User: The target is the cAMP-activated global transcriptional regulator CRP from unclassified Spirochaetota.

Target sequence: MNLKKRKIEKLIPIIKEKIKEISFFEEYQNDEAILKQIIDLCELKTFKKGQTLIKEGDTGDELFIIINGTIDILKNTLQNQTYLVTTLSAENGGVYVGELALIDEDRRSATVVAKSQCHCLVLKRDDFVKFGDQHPSIGLHITRSIARQLSQKLRKTNTDVITLFSALVEEISSES

Starting minibinder sequence: HETGEEEVERIKRKLEKKIADFLKRKAEESSGGDPLYPDTLHEKAEQFLVALHAYLVEQARRAQ

A model of the two together, with the target as the first chain:
Amino acid sequence: MNLKKRKIEKLIPIIKEKIKEISFFEEYQNDEAILKQIIDLCELKTFKKGQTLIKEGDTGDELFIIINGTIDILKNTLQNQTYLVTTLSAENGGVYVGELALIDEDRRSATVVAKSQCHCLVLKRDDFVKFGDQHPSIGLHITRSIARQLSQKLRKTNTDVITLFSALVEEISSES
Amino acid sequence: HETGEEEVERIKRKLEKKIADFLKRKAEESSGGDPLYPDTLHEKAEQFLVALHAYLVEQARRAQ
């Protein structure tokens, strides 16, 4: 579904508010000309309740920014059981999924489903790369911001892995 | 007396439950916002279970 001028115009106030809340656009939150250029790269898509935005295991090249609505993040275990990782609502702040697609080929690590009707801005990797080629400083700053966020997530995950493994080692040790 | 195979399965199930409870708690604690996270925690937990299962099966086989 393509962004249409009329649809964007009706949603522009909400879109401007939500894009300013996206962490890797933070450096430009007060630069409306740059934010407008970024919004113009995006396509507006609407998902009905129950529709899938991202399917775990698929290869994707799209970042989704949730303008309004609520999404569920789901994962499958090795035993083919589905569990809810978390629920995110655009009312609680800037919500986005799939930012790795802006960096390289993104094999989706979770399933994302609309819990309510959602309007999303969709940014394709190729469009972001072309924009960065035309505006190298902006492309570099956004890419560095994504990298810092991934680094923070990696450190948190490493801590959680250590905590989990320590608990498992303790459990195994009590089996003596 | 529990057989080696029965012991491996019991330990595996106990750890699976502990992992599931831990992952659920971490998901609930992250309510504010880990968007589409490369799910290293879940992947590492599953990799650990696979490796542990293989190790325990081999230990039970060698004890027989």

Advisor: All structures and outcomes here are computed rather than measured, with each effect judged at the predicted interface.

User: What does F48I do in the first trial?

Advisor: Phe48, on the binder's second helix, rests against the target's Phe165 and Leu168. The mutation is predicted to strengthen binding, and this variant becomes the working design. Ile48 keeps Phe165, while the binder shifts and its Leu52 picks up Leu168. A smaller hydrophobic side chain may let the helix settle better, although some contacts elsewhere are lost.

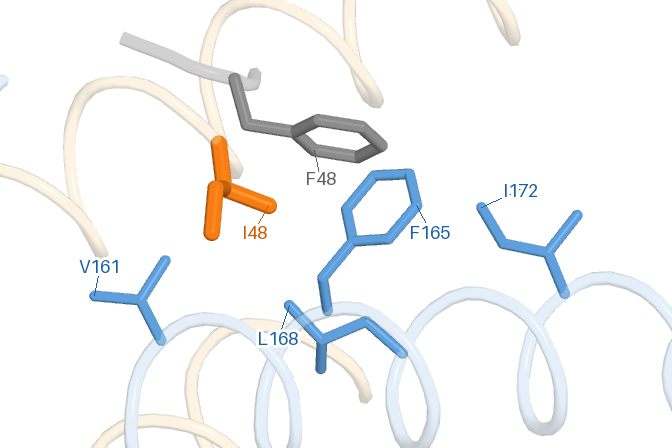
F48I, with the old side chain in gray, the new one in orange, and target residues Val161, Phe165, Leu168 and Ile172 in blue. The close-ups each come from a single predicted structure, whose polar contacts are dashed; the description keeps to bonds found in a majority of the models.

User: What about L56A, farther along that helix?

Advisor: Leu56 touches the target's Ile172. With alanine the modelled interaction gets weaker, so leucine stays. Ala56 makes no lasting contact with the target, probably because it is too short to reach this hydrophobic surface.

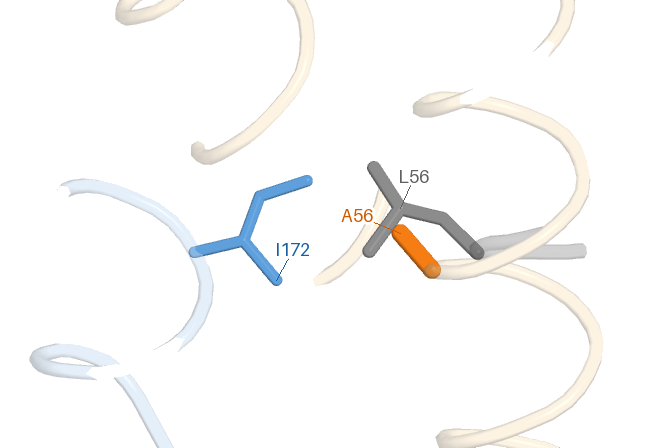
L56A beside the target's Ile172.

User: How does Y37P fare?

Advisor: Tyr37, near the start of the second helix, only grazes the target's Glu99, Ser109 and Lys153. Proline is predicted to weaken binding greatly and is not kept. The binder can no longer be placed reliably, so its new contacts are unknown. Such light contacts hardly explain the loss, but proline lacks a backbone amide hydrogen and may distort the helix.

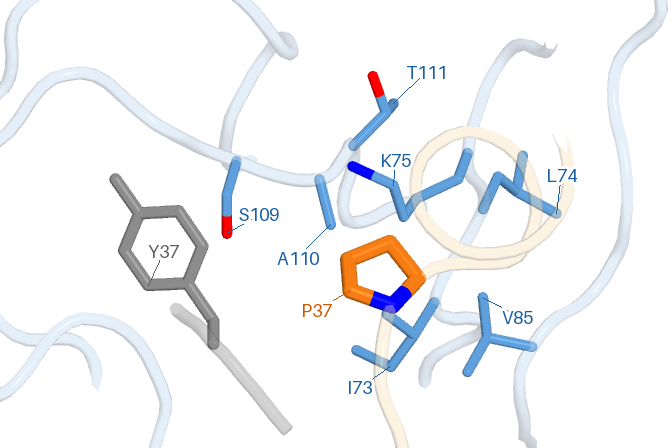
Y37P laid onto the earlier design's pose, near target residues including Ile73, Lys75, Val85 and Ser109.

User: And T40H?

Advisor: Thr40, on the second helix, brushes the target's Thr157. The modelled interaction is essentially unchanged, and threonine stays. His40 meets Thr157 just as lightly, which suggests that the ring finds nothing extra to hold.

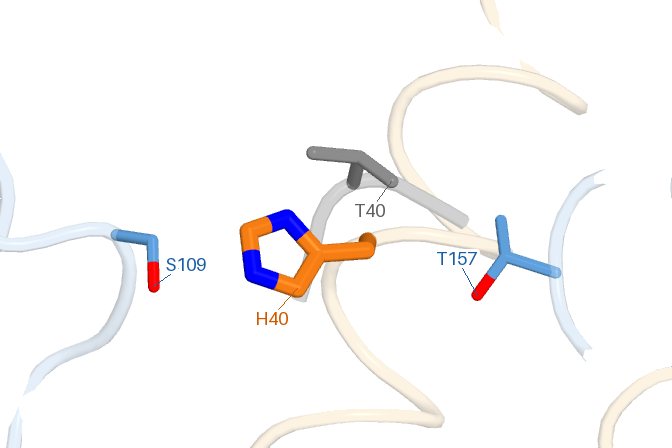
T40H with the target's Ser109 and Thr157.

User: What happens with P35W/A45I?

Advisor: Pro35, at the start of the second helix, lies against the target's Tyr96 and Val97, while the binder's Ala45 just reaches target Leu164. The modelled interaction gets much weaker, and neither mutation is carried forward. No dependable bound arrangement emerges. Both side chains grow, so crowding is plausible, but the trial cannot show which is responsible.

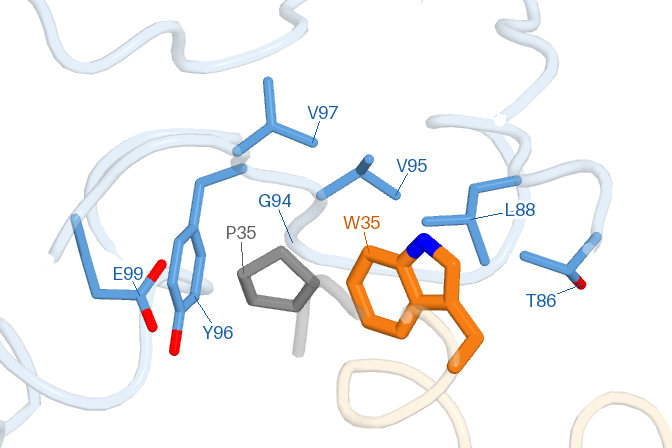
P35W laid onto the earlier design's pose, with target residues including Leu88, Tyr96 and Val97.

User: What does L41A do?

Advisor: Leu41, on the second helix, sits against the target's Asp160 and Val161. Predicted binding weakens sharply, so the working design keeps leucine. The variant's position on the target is too uncertain to assign contacts. Leucine's bulk probably helps seat the binder against the target helix in a way that a methyl group cannot.

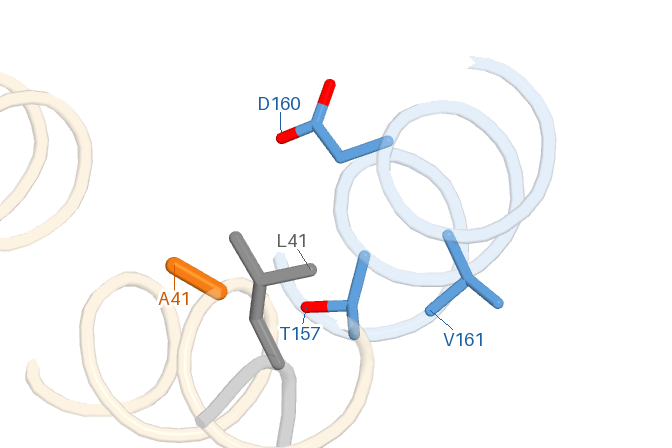
L41A laid onto the earlier design's pose, beside the target's Thr157, Asp160 and Val161.

User: How about E46L?

Advisor: Glu46, midway along the second helix, contacts the target's Leu78. Predicted binding stays about the same, and the mutation is set aside. Leu46 finds no steady partner. Elsewhere, binder Asp39 gains a hydrogen bond to target Ser109, and binder Lys18 loses its salt bridge to target Glu171, so gains and losses may cancel.

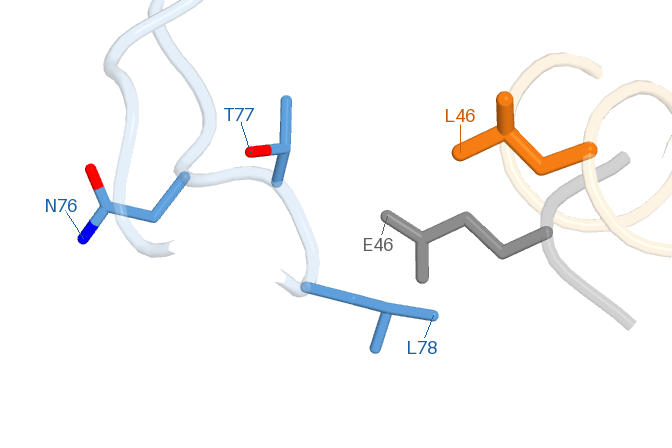
E46L near the target's Asn76, Thr77 and Leu78.

User: And E46Q, at the same position?

Advisor: The starting point is again Glu46 against the target's Leu78. The modelled interaction holds level, so glutamate remains. Gln46 preserves that contact, while binder Thr40 settles onto target Thr157 and the binder's Lys18 again loses its salt bridge. Together, the two variants suggest that position 46 does not need a negative charge.

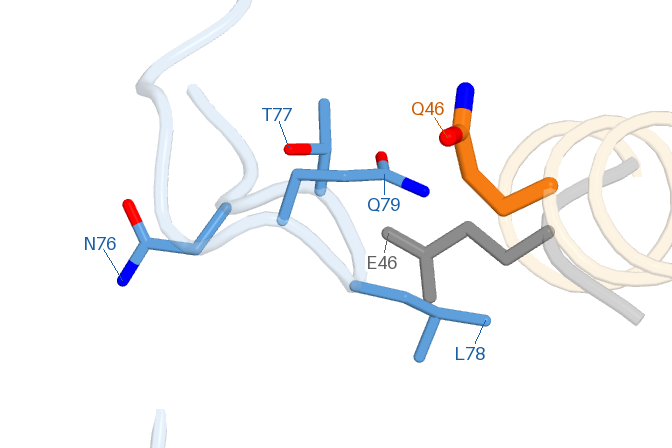
E46Q with the target's Asn76, Thr77, Leu78 and Gln79.

User: What comes of P38L?

Advisor: Pro38, early in the second helix, touches the target's Leu100 and Ser109. The modelled interaction gets much stronger, and P38L joins F48I in the working design. Leu38 lies against a different target residue, Thr86, which also gains a hydrogen bond from the backbone of binder Gly32. The binder's Pro35 now meets target Ile73, and its Leu36 takes over Leu100, though some contacts along the target helix drop away. Replacing a rigid proline may let this end of the binder fit the target's strands better.

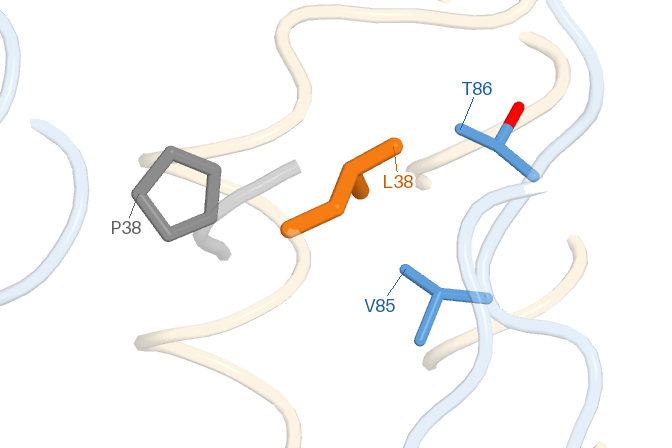
P38L with the old binder laid onto the new pose, beside the target's Val85 and Thr86.

User: What about L36S, close by?

Advisor: Leu36 rests on the target's Leu100 and Lys153. Serine is predicted to weaken binding and is dropped. Ser36 forms a hydrogen bond to Lys153 but gives up Leu100, and binder Gly32 loses its bond to target Thr86. The new polar contact apparently cannot make up for the hydrophobic packing.

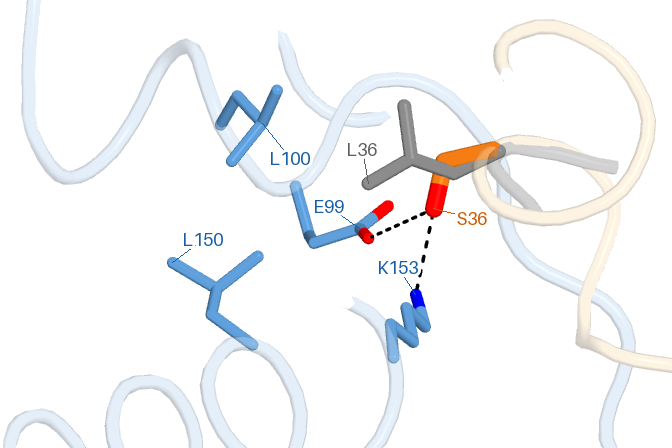
L36S among the target's Glu99, Leu100, Leu150 and Lys153.

User: How does F22Y turn out?

Advisor: Phe22, on the binder's first helix, covers the target's Asp160 and Leu164. There is no appreciable change in predicted binding, so phenylalanine stays. Tyr22 retains both contacts and adds a hydrogen bond to the backbone of Asp160. That bond may only repay the cost of taking the hydroxyl out of water.

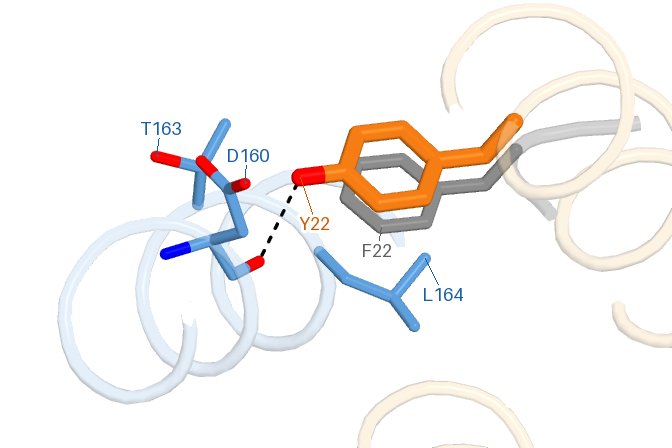
F22Y against the target's Asp160, Thr163 and Leu164.

User: And L52F?

Advisor: Leu52, on the second helix, nestles among the target's Phe165, Leu168 and Ile172. The modelled interaction is about as strong as before, and leucine is retained. Phe52 keeps those partners and also reaches target Val169. Leucine seems to cover the useful part of this patch already.

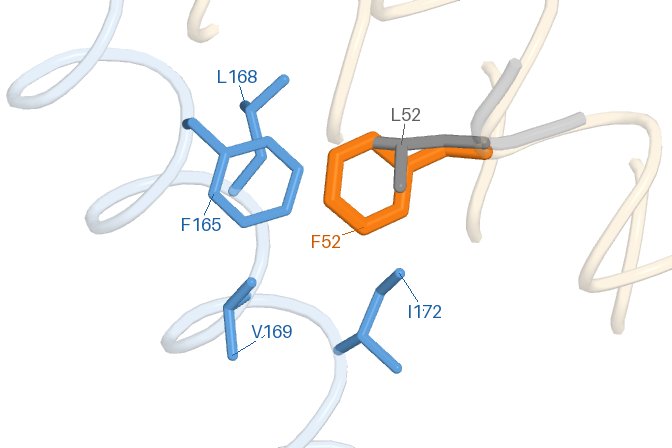
L52F with the target's Phe165, Leu168, Val169 and Ile172.

User: What does I11V do?

Advisor: Ile11, on the first helix, leans on the target's Glu175. Predicted binding hardly moves, and the working design stays as it is. Val11 makes the same contact, so isoleucine's extra carbon probably contributes little.

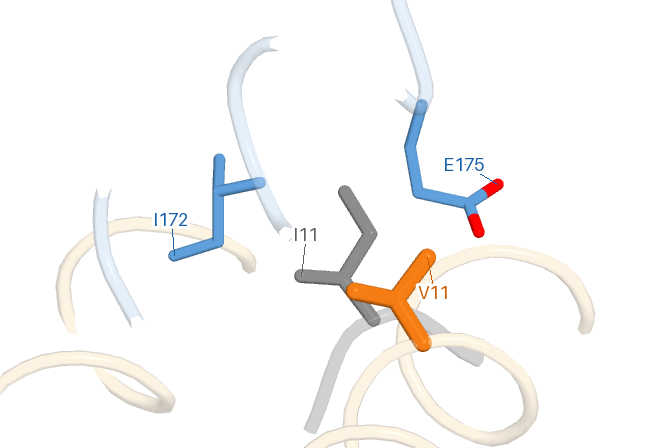
I11V near the target's Ile172 and Glu175.

User: What happens with P35I?

Advisor: Pro35 now contacts the target's Ile73, Leu88 and Val97. The modelled interaction gets weaker, so the mutation is not kept. Ile35 touches the same residues, but the neighbouring binder loop rearranges: its Gly32 loses the bond to target Thr86, and its Asp34 leaves target Lys153, which bonds to the backbone of binder Gly33 instead. A bulky, branched side chain may unsettle this turn, though the mixed contact changes leave the cause open.

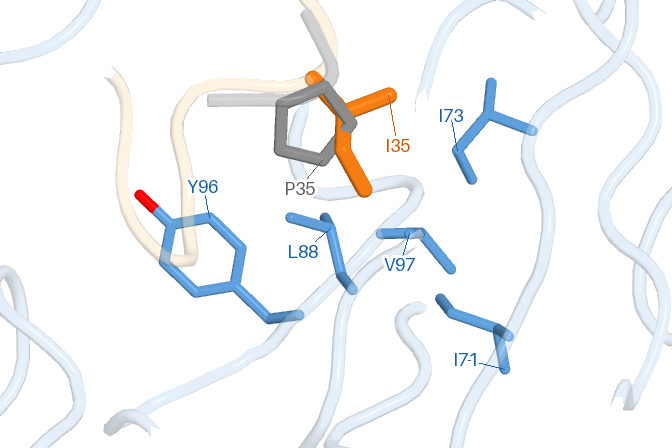
P35I among target residues including Ile73, Leu88 and Val97.

User: How about D39Y?

Advisor: Asp39, on the second helix, forms a salt bridge with the target's Lys75, hydrogen-bonds to its Ser109 and touches its Ala110. The swap leaves predicted binding much the same, and aspartate stays. Tyr39 loses both polar bonds but lies against the target's Val85, Ser109 and Ala110. Packing by the ring may compensate for them.

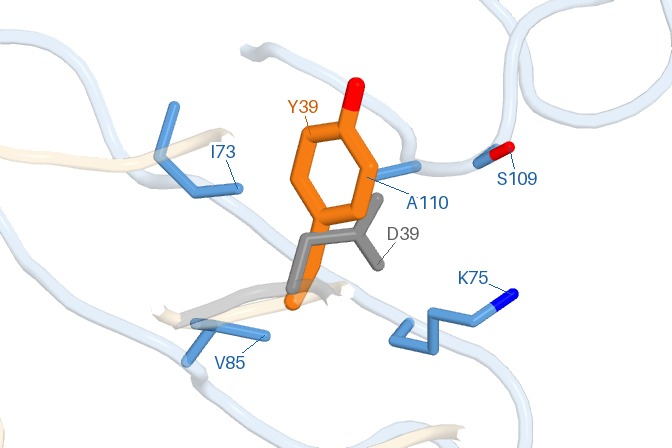
D39Y with the target's Ile73, Lys75, Val85, Ser109 and Ala110.

User: And L52M?

Advisor: Leu52 still sits among the target's Phe165, Leu168 and Ile172. The modelled interaction gets neither clearly stronger nor weaker, so methionine is not adopted. Met52 adds target Val169, as phenylalanine does, while binder Leu56 loses touch with Ile172. The position appears to accept various large hydrophobic side chains.

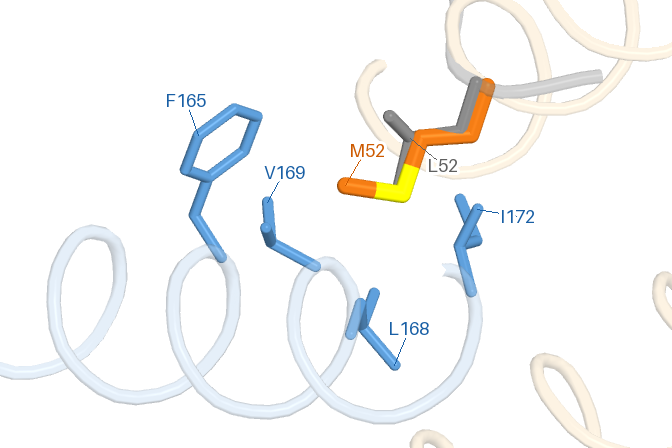
L52M beside the target's Phe165, Leu168, Val169 and Ile172.

User: What does I19A/P35A do?

Advisor: Ile19, on the first helix, contacts the target's Leu164 and Leu168, and binder Pro35 meets the target's Ile73, Leu88 and Val97. The pair is predicted to strengthen binding, and both mutations enter the working design. Ala19 only skims its old partners, and Ala35 keeps just Ile73. Binder Gly32 trades its bond to target Thr86 for a backbone-to-backbone hydrogen bond with target Tyr96, and binder Lys18 regains its salt bridge to target Glu171. Smaller side chains may let the loop and first helix settle more favorably, but neither mutation is tested alone, so neither can take the credit.

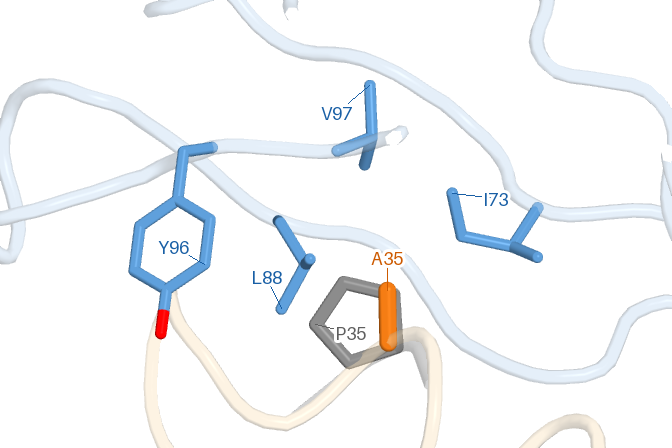
P35A with the target's Ile73, Leu88, Tyr96 and Val97.

User: Which design comes out best overall?

Advisor: It carries I19A/P35A/P38L/F48I. Its modelled interaction is much stronger than that of the starting design, and its interface is predicted with confidence.

Final sequence: HETGEEEVERIKRKLEKKAADFLKRKAEESSGGDALYLDTLHEKAEQILVALHAYLVEQARRAQ

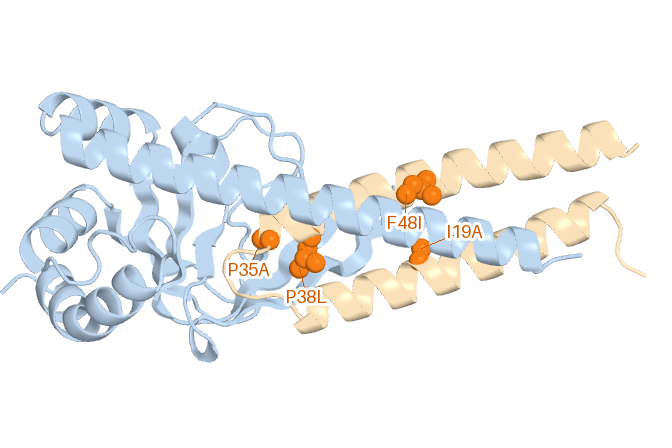
The whole final complex, with the target in pale blue, the binder in pale orange and the side chains that differ from the start as orange spheres.

User: What does this target want from a binder?

Advisor: The predictions favor hydrophobic cover along the target helix bearing Leu164, Phe165, Leu168 and Ile172, supplied by the binder's Leu15, Phe22, Ile48, Leu52 and Leu56. Isoleucine suits position 48 better than phenylalanine, while larger side chains at 22 and 52 bring no clear gain. Salt bridges flank this surface, from binder Arg10 and Lys14 to target Glu175, binder Lys18 to target Glu171, and binder Lys26 to target Asp160, though no trial tests them directly.

Toward the start of the binder's second helix, the predictions favor leucine at 36 against target Leu100, at 38 against target Thr86 and at 41 against target Asp160, with tyrosine retained at 37. Position 35 does best with alanine, at least alongside alanine at 19. Binder positions 11, 39, 40 and 46 tolerate the replacements tried.

The changes to avoid, on these predictions, are proline at 37, serine at 36, alanine at 41 or 56, and probably any bulky side chain at 35.